# Editing a minibinder against a bacterial DUF4440 protein

The surface this binder covers combines helices, strands and loops, and it includes the tail of the target's chain. It offers aromatic rings, methionines and leucines to pack against, mixed with polar side chains and accessible backbone. The target is a bacterial DUF4440 domain-containing protein, and the binder is an 82-residue helical miniprotein.

Target sequence: MTVQADLAAFFADYVEAFARRDPDRLSDLWEPVGLFPSPTGNFAMPRAAFRDHCVTLMEFYRQQGVVRPVGDLLSAEALFPDVAQARMAYRMLGEAGEIIATWEHVYILRRSDRWRISLTIADGEMAAWADKGVDL

Starting binder: MKTLKELLEELLERLIKEYPEQAGPEIKYFKDNVDKYVEGKTDSEALKKLAKDFAAKLGDGFSPIVFKFYNELQKIKKELKQ

Computed backbone of the complex, before any changes:
């Protein structure tokens, strides 16, 4: 099975876990410590902290009117046999099917017994929410 | 009854204590400048401007802190309506 097929299945599972609000599954799909590197800093989360972050994120999305996250795998590339890079495009849909916000994330994943996310690099999520205007 | 200024200062102080190594100086900037956000604005205007500037300052790399901040601002807004 190709890395593209593996990661397509992985991110289908990942997006579905967000859609059904399953933070335990989301955290299991990450490594025991996940990283959020960026030009402004680097944030590390152990699995328990990441689970709490997922709960926070799901509540925020609900407050913005998101009812269905949709993800499209834009690229998947094996860097080594058990290490891959992926880029995902997300569309956050409202109840009427309208696009509330869009952004992309880049991921590094590692395969041991299964694929897990090691880190993500957000490409514009904060800007997307700023452009929409966060409902408070 | 606490003012918007007091609620924001308390929130930002809690976040500094929770994330001292990650984004302490960035969060402290906002704690030290709450007056600039609340003066001459409605509560809604102040919260919206603060949310926007906080996200811009911390950026995608500290997005977990920003999402928590958004949720806490929502709670403050709800509290002020009562």
């Amino acid at each position: 099975m190709t890395v593209q097929a593996d990661l397509a299945a992985f991110f289908a599972d990942y997006v579905e876990a967000f859609a059904r609000r399953d933070p335990d599954r989301l955290s299991d799909l990450w490594e025991p410590v996940g990283l959020f590197p960026s030009p402004t800093g680097n944030f590390a989360m152990p699995r328990a902290a990441f689970r709490d972050h997922c709960v926070t994120l799901m509540e925020f999305y609900r407050q913005q009117g998101v009812v269905r996250p949709v993800g499209d795998l834009l690229s998947a590339e094996a860097l080594f046999p058990d290490v891959a890079q992926a880029r995902m495009a997300y569309r956050m849909l409202g109840e009427a099917g309208e696009i509330i916000a869009t952004w992309e994330h880049v991921y590094i994943l590692r395969r041991s017994d299964r694929w897990r996310i090691s880190l993500t690099i957000a490409d514009g999520e904060m800007a997307a929410w700023a452009d929409k205007g966060v409902d408070l | 009854m606490k003012t918007l200024k007091e609620l924001l200062e308390e929130l930002l102080e809690r976040l500094i204590k929770e994330y001292p190594e990650q984004a302490g100086p960035e969060i402290k900037y906002f704690k030290d400048n709450v007056d600039k956000y609340v003066e001459g604005k409605t509560d809604s205007e102040a919260l919206k401007k603060l949310a926007k500037d906080f996200a811009a300052k911390l950026g995608d790399g500290f997005s977990p802190i920003v999402f928590k901040f958004y949720n806490e601002l929502q709670k403050i807004k709800k509290e002020l309506k009562q």

All structures and outcomes here are computational predictions, and no effect on binding has been measured by experiment.

The binder's helix 4 supplies most of the starting interface, running from the target's Phe43, past Met126 and Phe60, to Leu136 at the tail. Helix 3 and nearby loops add further contacts. Every edit is in the binder, and each mutant is compared with the reference, the best design so far.

## Glutamine in place of Leu47, tyrosine in place of Lys48

This mutant ranks far lower than the starting design. Both original residues sit in helix 3 and only graze the target's Leu136, yet the mutant cannot be placed reliably on the target. Such slight contacts do not explain the result. Trading a leucine for a polar residue might disturb the binder's own packing.

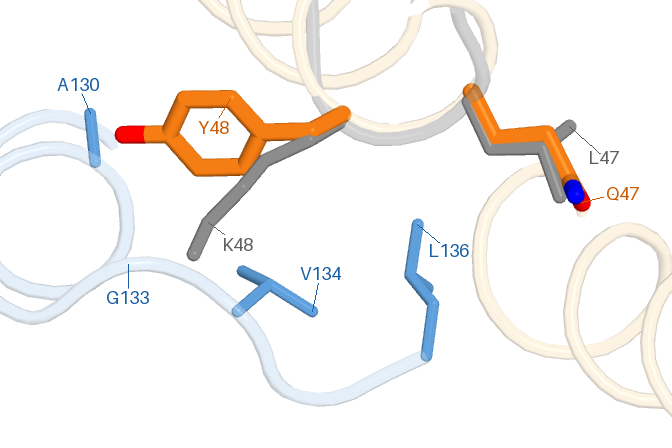
Gln47 and Tyr48, overlaid on the earlier pose near the target's Val134 and Leu136, with old side chains gray, new ones orange and target residues blue. Throughout, dashed lines are the polar contacts of just the one model drawn; the discussion ignores those that don't recur across predictions.

## Leucine in place of Phe67, glycine in place of Lys77

The pair is predicted to be very damaging. In helix 4, Phe67 lies against the target's Leu57, Phe60, Glu125, Met126 and Trp129, and the smaller leucine no longer reaches Glu125 or Trp129. Glycine gives up the packing and backbone hydrogen bond that Lys77 makes with the target's Leu136, and it is also poorly suited to helices. Either edit could be responsible.

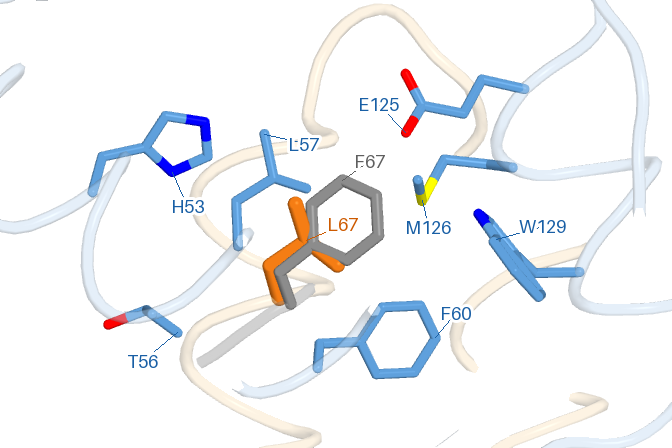
Leucine in place of Phe67, among the target's Leu57, Phe60, Glu125, Met126 and Trp129.

## Tyrosine in place of Leu47, leucine in place of Val66

By the score, this mutant is inferior. Tyr47 still only brushes the target's Leu136, and Leu66 in helix 4 rests on the target's Met126 as valine does. The extra bulk finds no new partner, while the binder's Asp60 loses contact with the target's Ala122. These small changes leave the cause unclear.

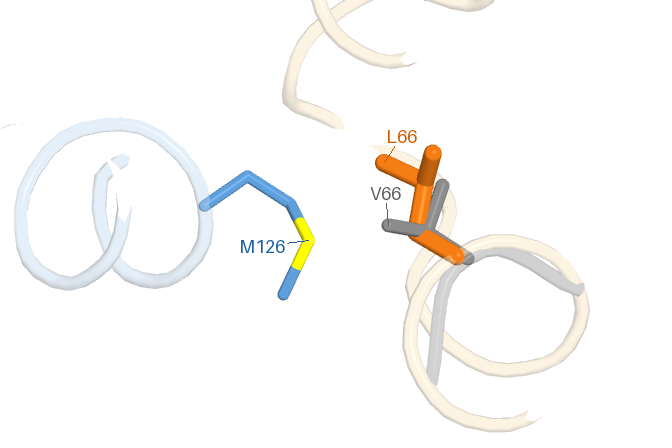
Leucine in place of Val66, beside the target's Met126.

## Alanine in place of Gly61, arginine in place of Tyr70

These edits are predicted to impair binding. Near the end of helix 3, Gly61 makes a backbone hydrogen bond to the target's Ser38, whereas alanine merely packs there. In helix 4, Tyr70 spans the target's Phe60 and Val134, but arginine keeps only Phe60. A flexible, charged chain may cover this nonpolar patch less well than a ring.

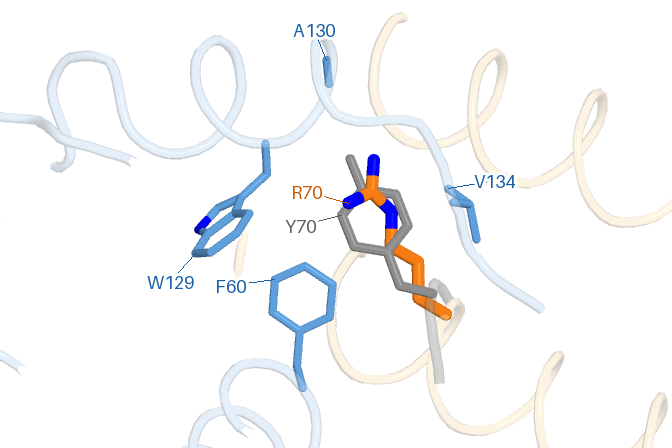
Arginine in place of Tyr70, near the target's Phe60 and Val134.

## Lysine in place of Ile65, methionine in place of Phe67

The mutant falls far below the reference in rank, and its binding position is uncertain. In the reference, Ile65 in helix 4 leans on the target's Phe43, and Phe67 occupies the pocket around the target's Phe60 and Trp129. Methionine is hydrophobic but lacks a flat, rigid ring, and lysine brings charge to a nonpolar contact. Both are plausible costs.

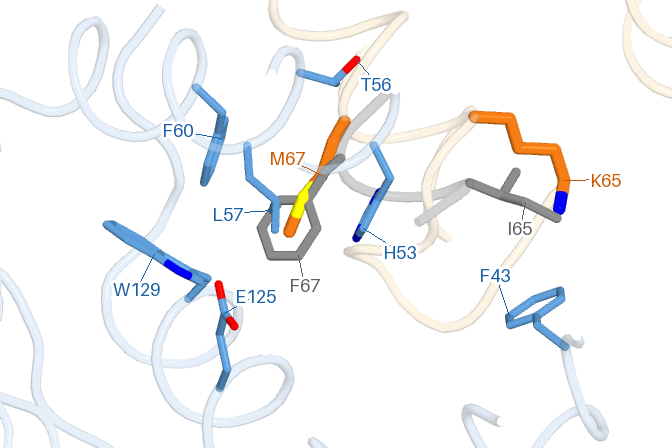
Lys65 and Met67, with the target's Phe43, Leu57, Phe60 and Trp129.

## Asparagine in place of Ile65, serine in place of Val66

Together these are predicted to be very harmful. The original side chains touch the target's Phe43 and Met126, respectively, and the mutant yields no dependable model of the complex. Two adjacent small polar residues may strip too much hydrophobic surface from the start of helix 4.

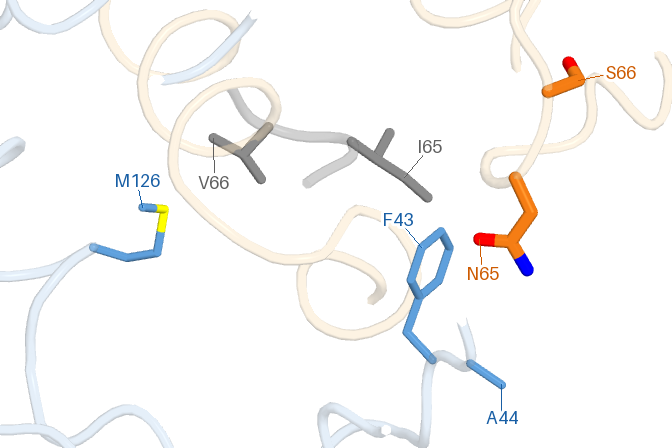
Asn65 and Ser66, overlaid on the earlier pose beside the target's Phe43 and Met126.

## Proline in place of Gln22, threonine in place of Pro64

This combination ranks lower. Thr64, early in helix 4, keeps proline's contacts with the target's Phe43, Met45 and His53, and adds a hydrogen bond to His53. However, the loop at position 22 leaves Phe43 and barely reaches the target's Asn42, and the binder's Ile65 also loses Phe43. Poorer coverage of that ring may outweigh the new bond and the gains elsewhere.

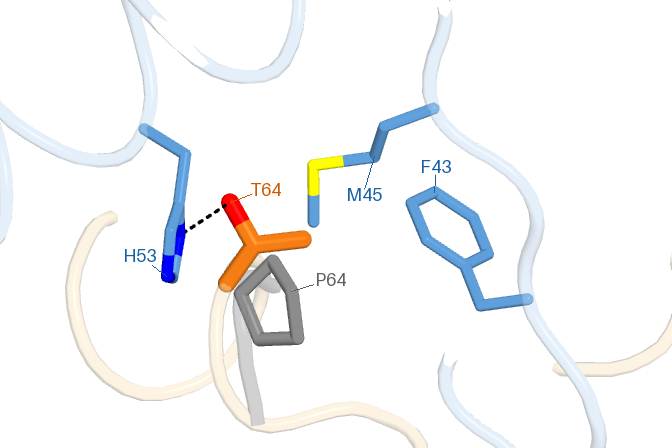
Threonine in place of Pro64, with the target's Phe43, Met45 and His53.

## Histidine in place of Tyr70, aspartate in place of Gln74

The score finds this mutant inferior. His70 retains the target's Phe60 and Val134, reaches Leu136, and hydrogen-bonds to Gln63 and Gln64. One helical turn along, Asp74 hydrogen-bonds to the target's Gln63 but loses glutamine's packing on Leu136. It may also bring negative charge unfavorably close to the target's Asp135. Added hydrogen bonds need not help, since polar groups must first give up water.

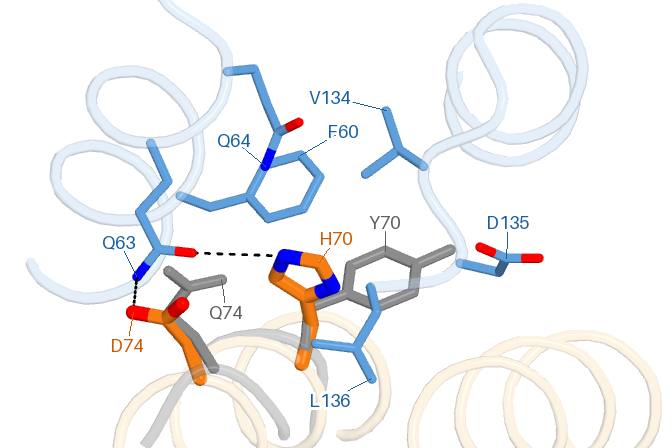
His70 and Asp74, with the target's Phe60, Gln63, Gln64, Val134, Asp135 and Leu136.

## Arginine in place of Lys48, phenylalanine in place of Asn71

The edits are predicted to be tolerated, with about the same rank, and the reference stays. Arg48, like lysine, hardly touches the target's Leu136. In helix 4, Asn71 hydrogen-bonds to the target's Thr56 backbone and packs on Glu59, whereas phenylalanine finds no lasting partner. Those contacts may be dispensable, or offset by new hydrogen bonds from the binder's Lys52 and Asp60 to the target's backbone.

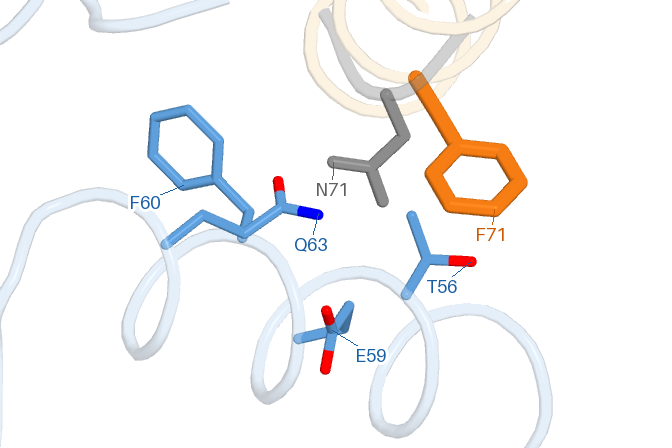
Phenylalanine in place of Asn71, near the target's Thr56, Glu59, Phe60 and Gln63.

## Phenylalanine in place of Ala51, phenylalanine in place of Lys77

This mutant ranks much lower, with no trustworthy placement on the target. Ala51 in helix 3 only skims the target's Leu136, while Lys77 packs on it and bonds to its backbone. A phenylalanine side chain cannot make that hydrogen bond, and a ring at position 51 may crowd a space suited to alanine.

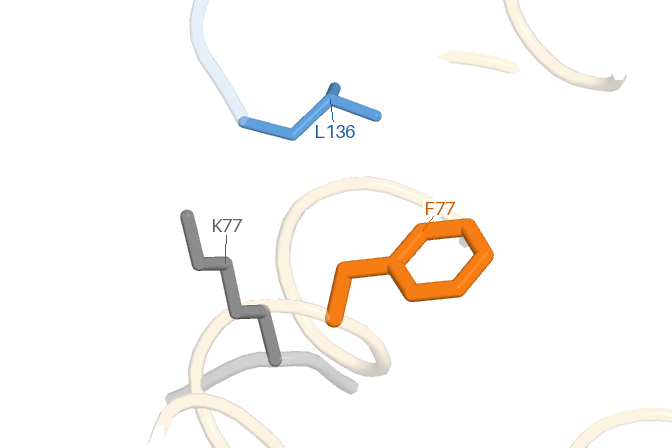
Phenylalanine in place of Lys77, overlaid on the earlier pose beside the target's Leu136.

## Phenylalanine in place of Leu47, asparagine in place of Phe67

Binding is predicted to be severely impaired, and the arrangement of the complex is unresolved. Leu47 has little contact to lose, so suspicion falls mainly on position 67. A short, polar asparagine would leave much of the target's hydrophobic pocket empty, although the ring at 47 may also contribute.

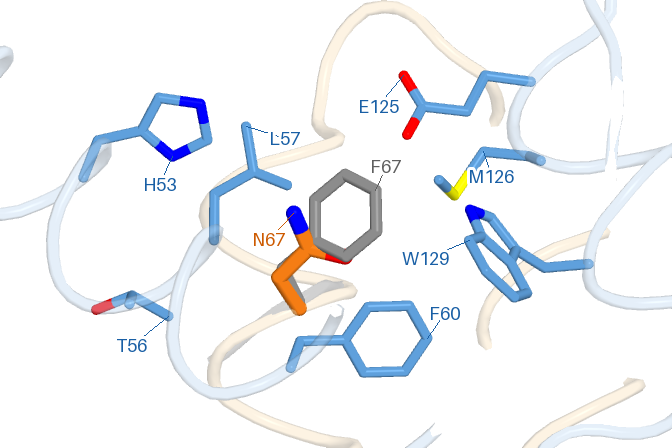
Asparagine in place of Phe67, overlaid on the earlier pose among the target's Leu57, Phe60, Met126 and Trp129.

## Asparagine in place of Gly61, proline in place of Ile65

This mutant is superior by the score and becomes the reference. Asn61 keeps the backbone hydrogen bond to the target's Ser38 and adds packing on Thr40. Pro65 makes no steady target contact, so isoleucine's packing on the target's Phe43 appears not to be essential. Proline fits the first turn of a helix and may stiffen the start of helix 4.

Elsewhere, the binder's Asn71 gains a bond to the target's Phe60 backbone, while the binder's Tyr19 and Asp60 lose contacts. Neither edit can be credited alone.

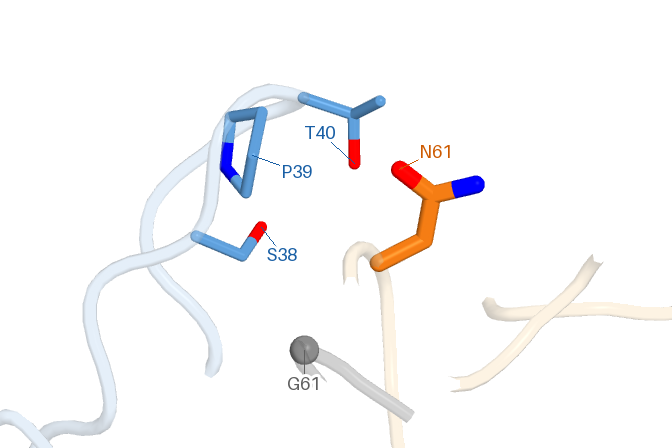
Asparagine in place of Gly61, beside the target's Ser38, Pro39 and Thr40, with the old binder overlaid on the new pose.

## Phenylalanine in place of Ala51, tyrosine in place of Phe67

Against the new reference, the pair is predicted to be very damaging, and no convincing complex emerges. Tyrosine adds only a hydroxyl, but the pocket lined by the target's Leu57, Phe60 and Trp129 may lack room or a partner for it. Phe51 also appears in an earlier low-ranking mutant, so tyrosine cannot take sole blame.

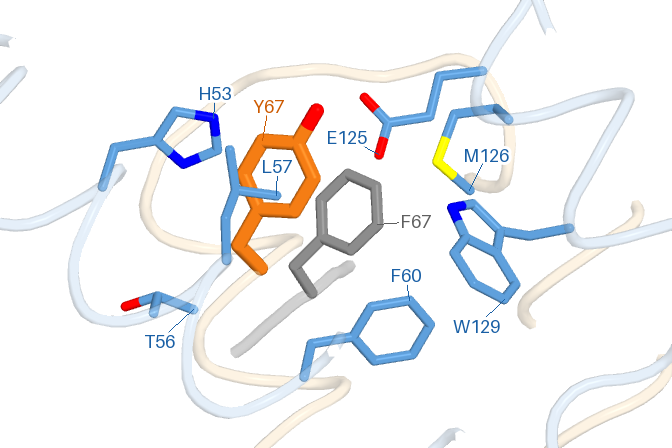
Tyrosine in place of Phe67, overlaid on the earlier pose among the target's Leu57, Phe60, Met126 and Trp129.

## Isoleucine in place of Leu47, lysine in place of Gln74

The pair is predicted to improve binding, and both edits join Asn61 and Pro65 in the reference. Ile47 remains at the fringe of the target's Leu136. Lys74 preserves glutamine's packing on the target's Gln63 and Leu136 and adds a salt bridge to Asp135. Its long chain and positive tip offer the likelier explanation, though it is not tested alone. The binder's Tyr70 also gains contact with Leu136 as its Leu73 loses it.

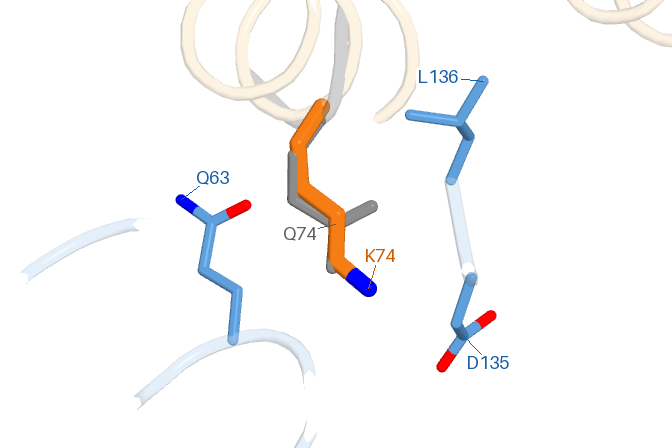
Lysine in place of Gln74, with the target's Gln63, Asp135 and Leu136.

## Tyrosine in place of Gln22, leucine in place of Ile47

This mutant ranks below the reference. Tyr22 packs on the target's Phe43 as glutamine does, and the restored Leu47 still just grazes the target's Leu136. Farther away, the binder's Asn61 loses its hold on the target's Ser38 and Thr40. A small shift of the interface may be the cost, despite new packing elsewhere.

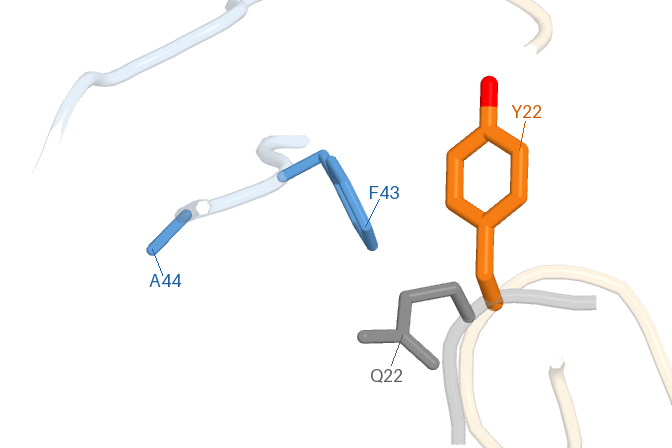
Tyrosine in place of Gln22, beside the target's Phe43 and Ala44.

## Phenylalanine in place of Ala51, phenylalanine in place of Tyr70

By the score, the result is far inferior. Phe51 now packs on the target's Val134 and Leu136. Phe70 keeps tyrosine's partners and adds the target's Gln63, Gln64 and Asp135. These richer contacts do not explain the drop. Every mutant carrying Phe51 ranks far lower, which suggests crowding there, though each has a second edit.

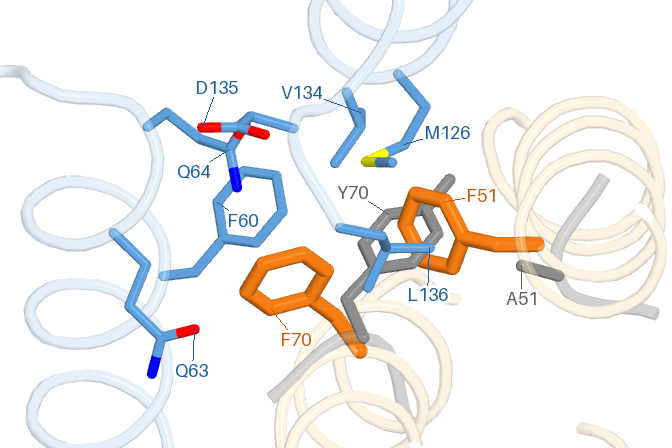
Phe51 and Phe70, with the target's Phe60, Gln63, Gln64, Val134, Asp135 and Leu136.

## Histidine in place of Pro64, lysine in place of Phe67

These edits are predicted to be very harmful, leaving the binder's position in doubt. In the reference, Pro64 rests on the target's His53 and Phe67 fills the neighboring pocket. Lysine would put a charge among largely hydrophobic walls, and histidine removes proline's backbone rigidity.

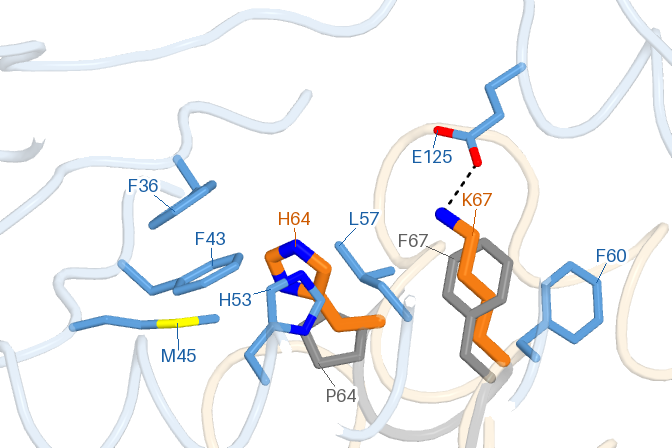
His64 and Lys67, with the target's Phe43, His53, Leu57 and Phe60.

## The resulting design and what the predictions favor

The best design carries Ile47, Asn61, Pro65 and Lys74. It ranks far above the start, with a confidently modeled interface.

Final binder: MKTLKELLEELLERLIKEYPEQAGPEIKYFKDNVDKYVEGKTDSEAIKKLAKDFAAKLGDNFSPPVFKFYNELKKIKKELKQ

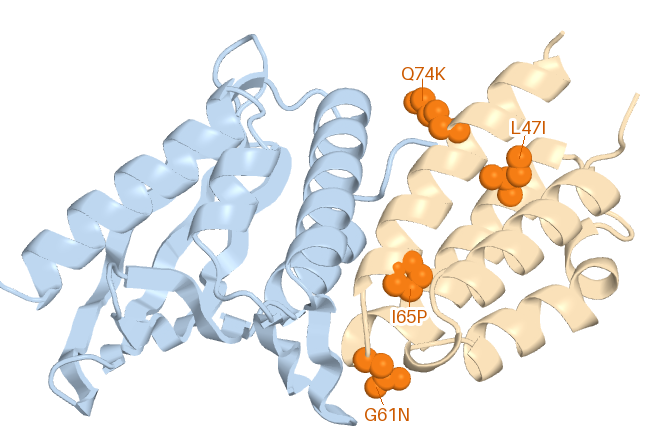
The final complex, with the target pale blue, the binder pale orange and side chains that differ from the start as orange spheres.

The predictions favor a helix anchored by phenylalanine at binder position 67, against the target's Leu57, Phe60, Glu125, Met126 and Trp129. Every mutant replacing it ranks far lower, although always with another edit present. Beside it, they favor the binder's Val66 on the target's Met126, and Tyr70 across the target's Phe60, Val134 and Leu136.

Toward the target's tail, long, positive side chains are favored: the binder's Lys74 pairs with Asp135, and its Lys77 bonds to the Leu136 backbone. At the other end, the preferred binder has Asn61 against the target's Ser38 and Thr40, prolines at 64 and 65, and Gln22 and Phe62 covering the target's Phe43. Binder position 71 appears more forgiving.

With the caveat that all edits come in pairs, the predictions advise against replacing the anchoring phenylalanine, placing a bulky ring at binder position 47 or 51, making both 65 and 66 polar, or putting an acid at 74.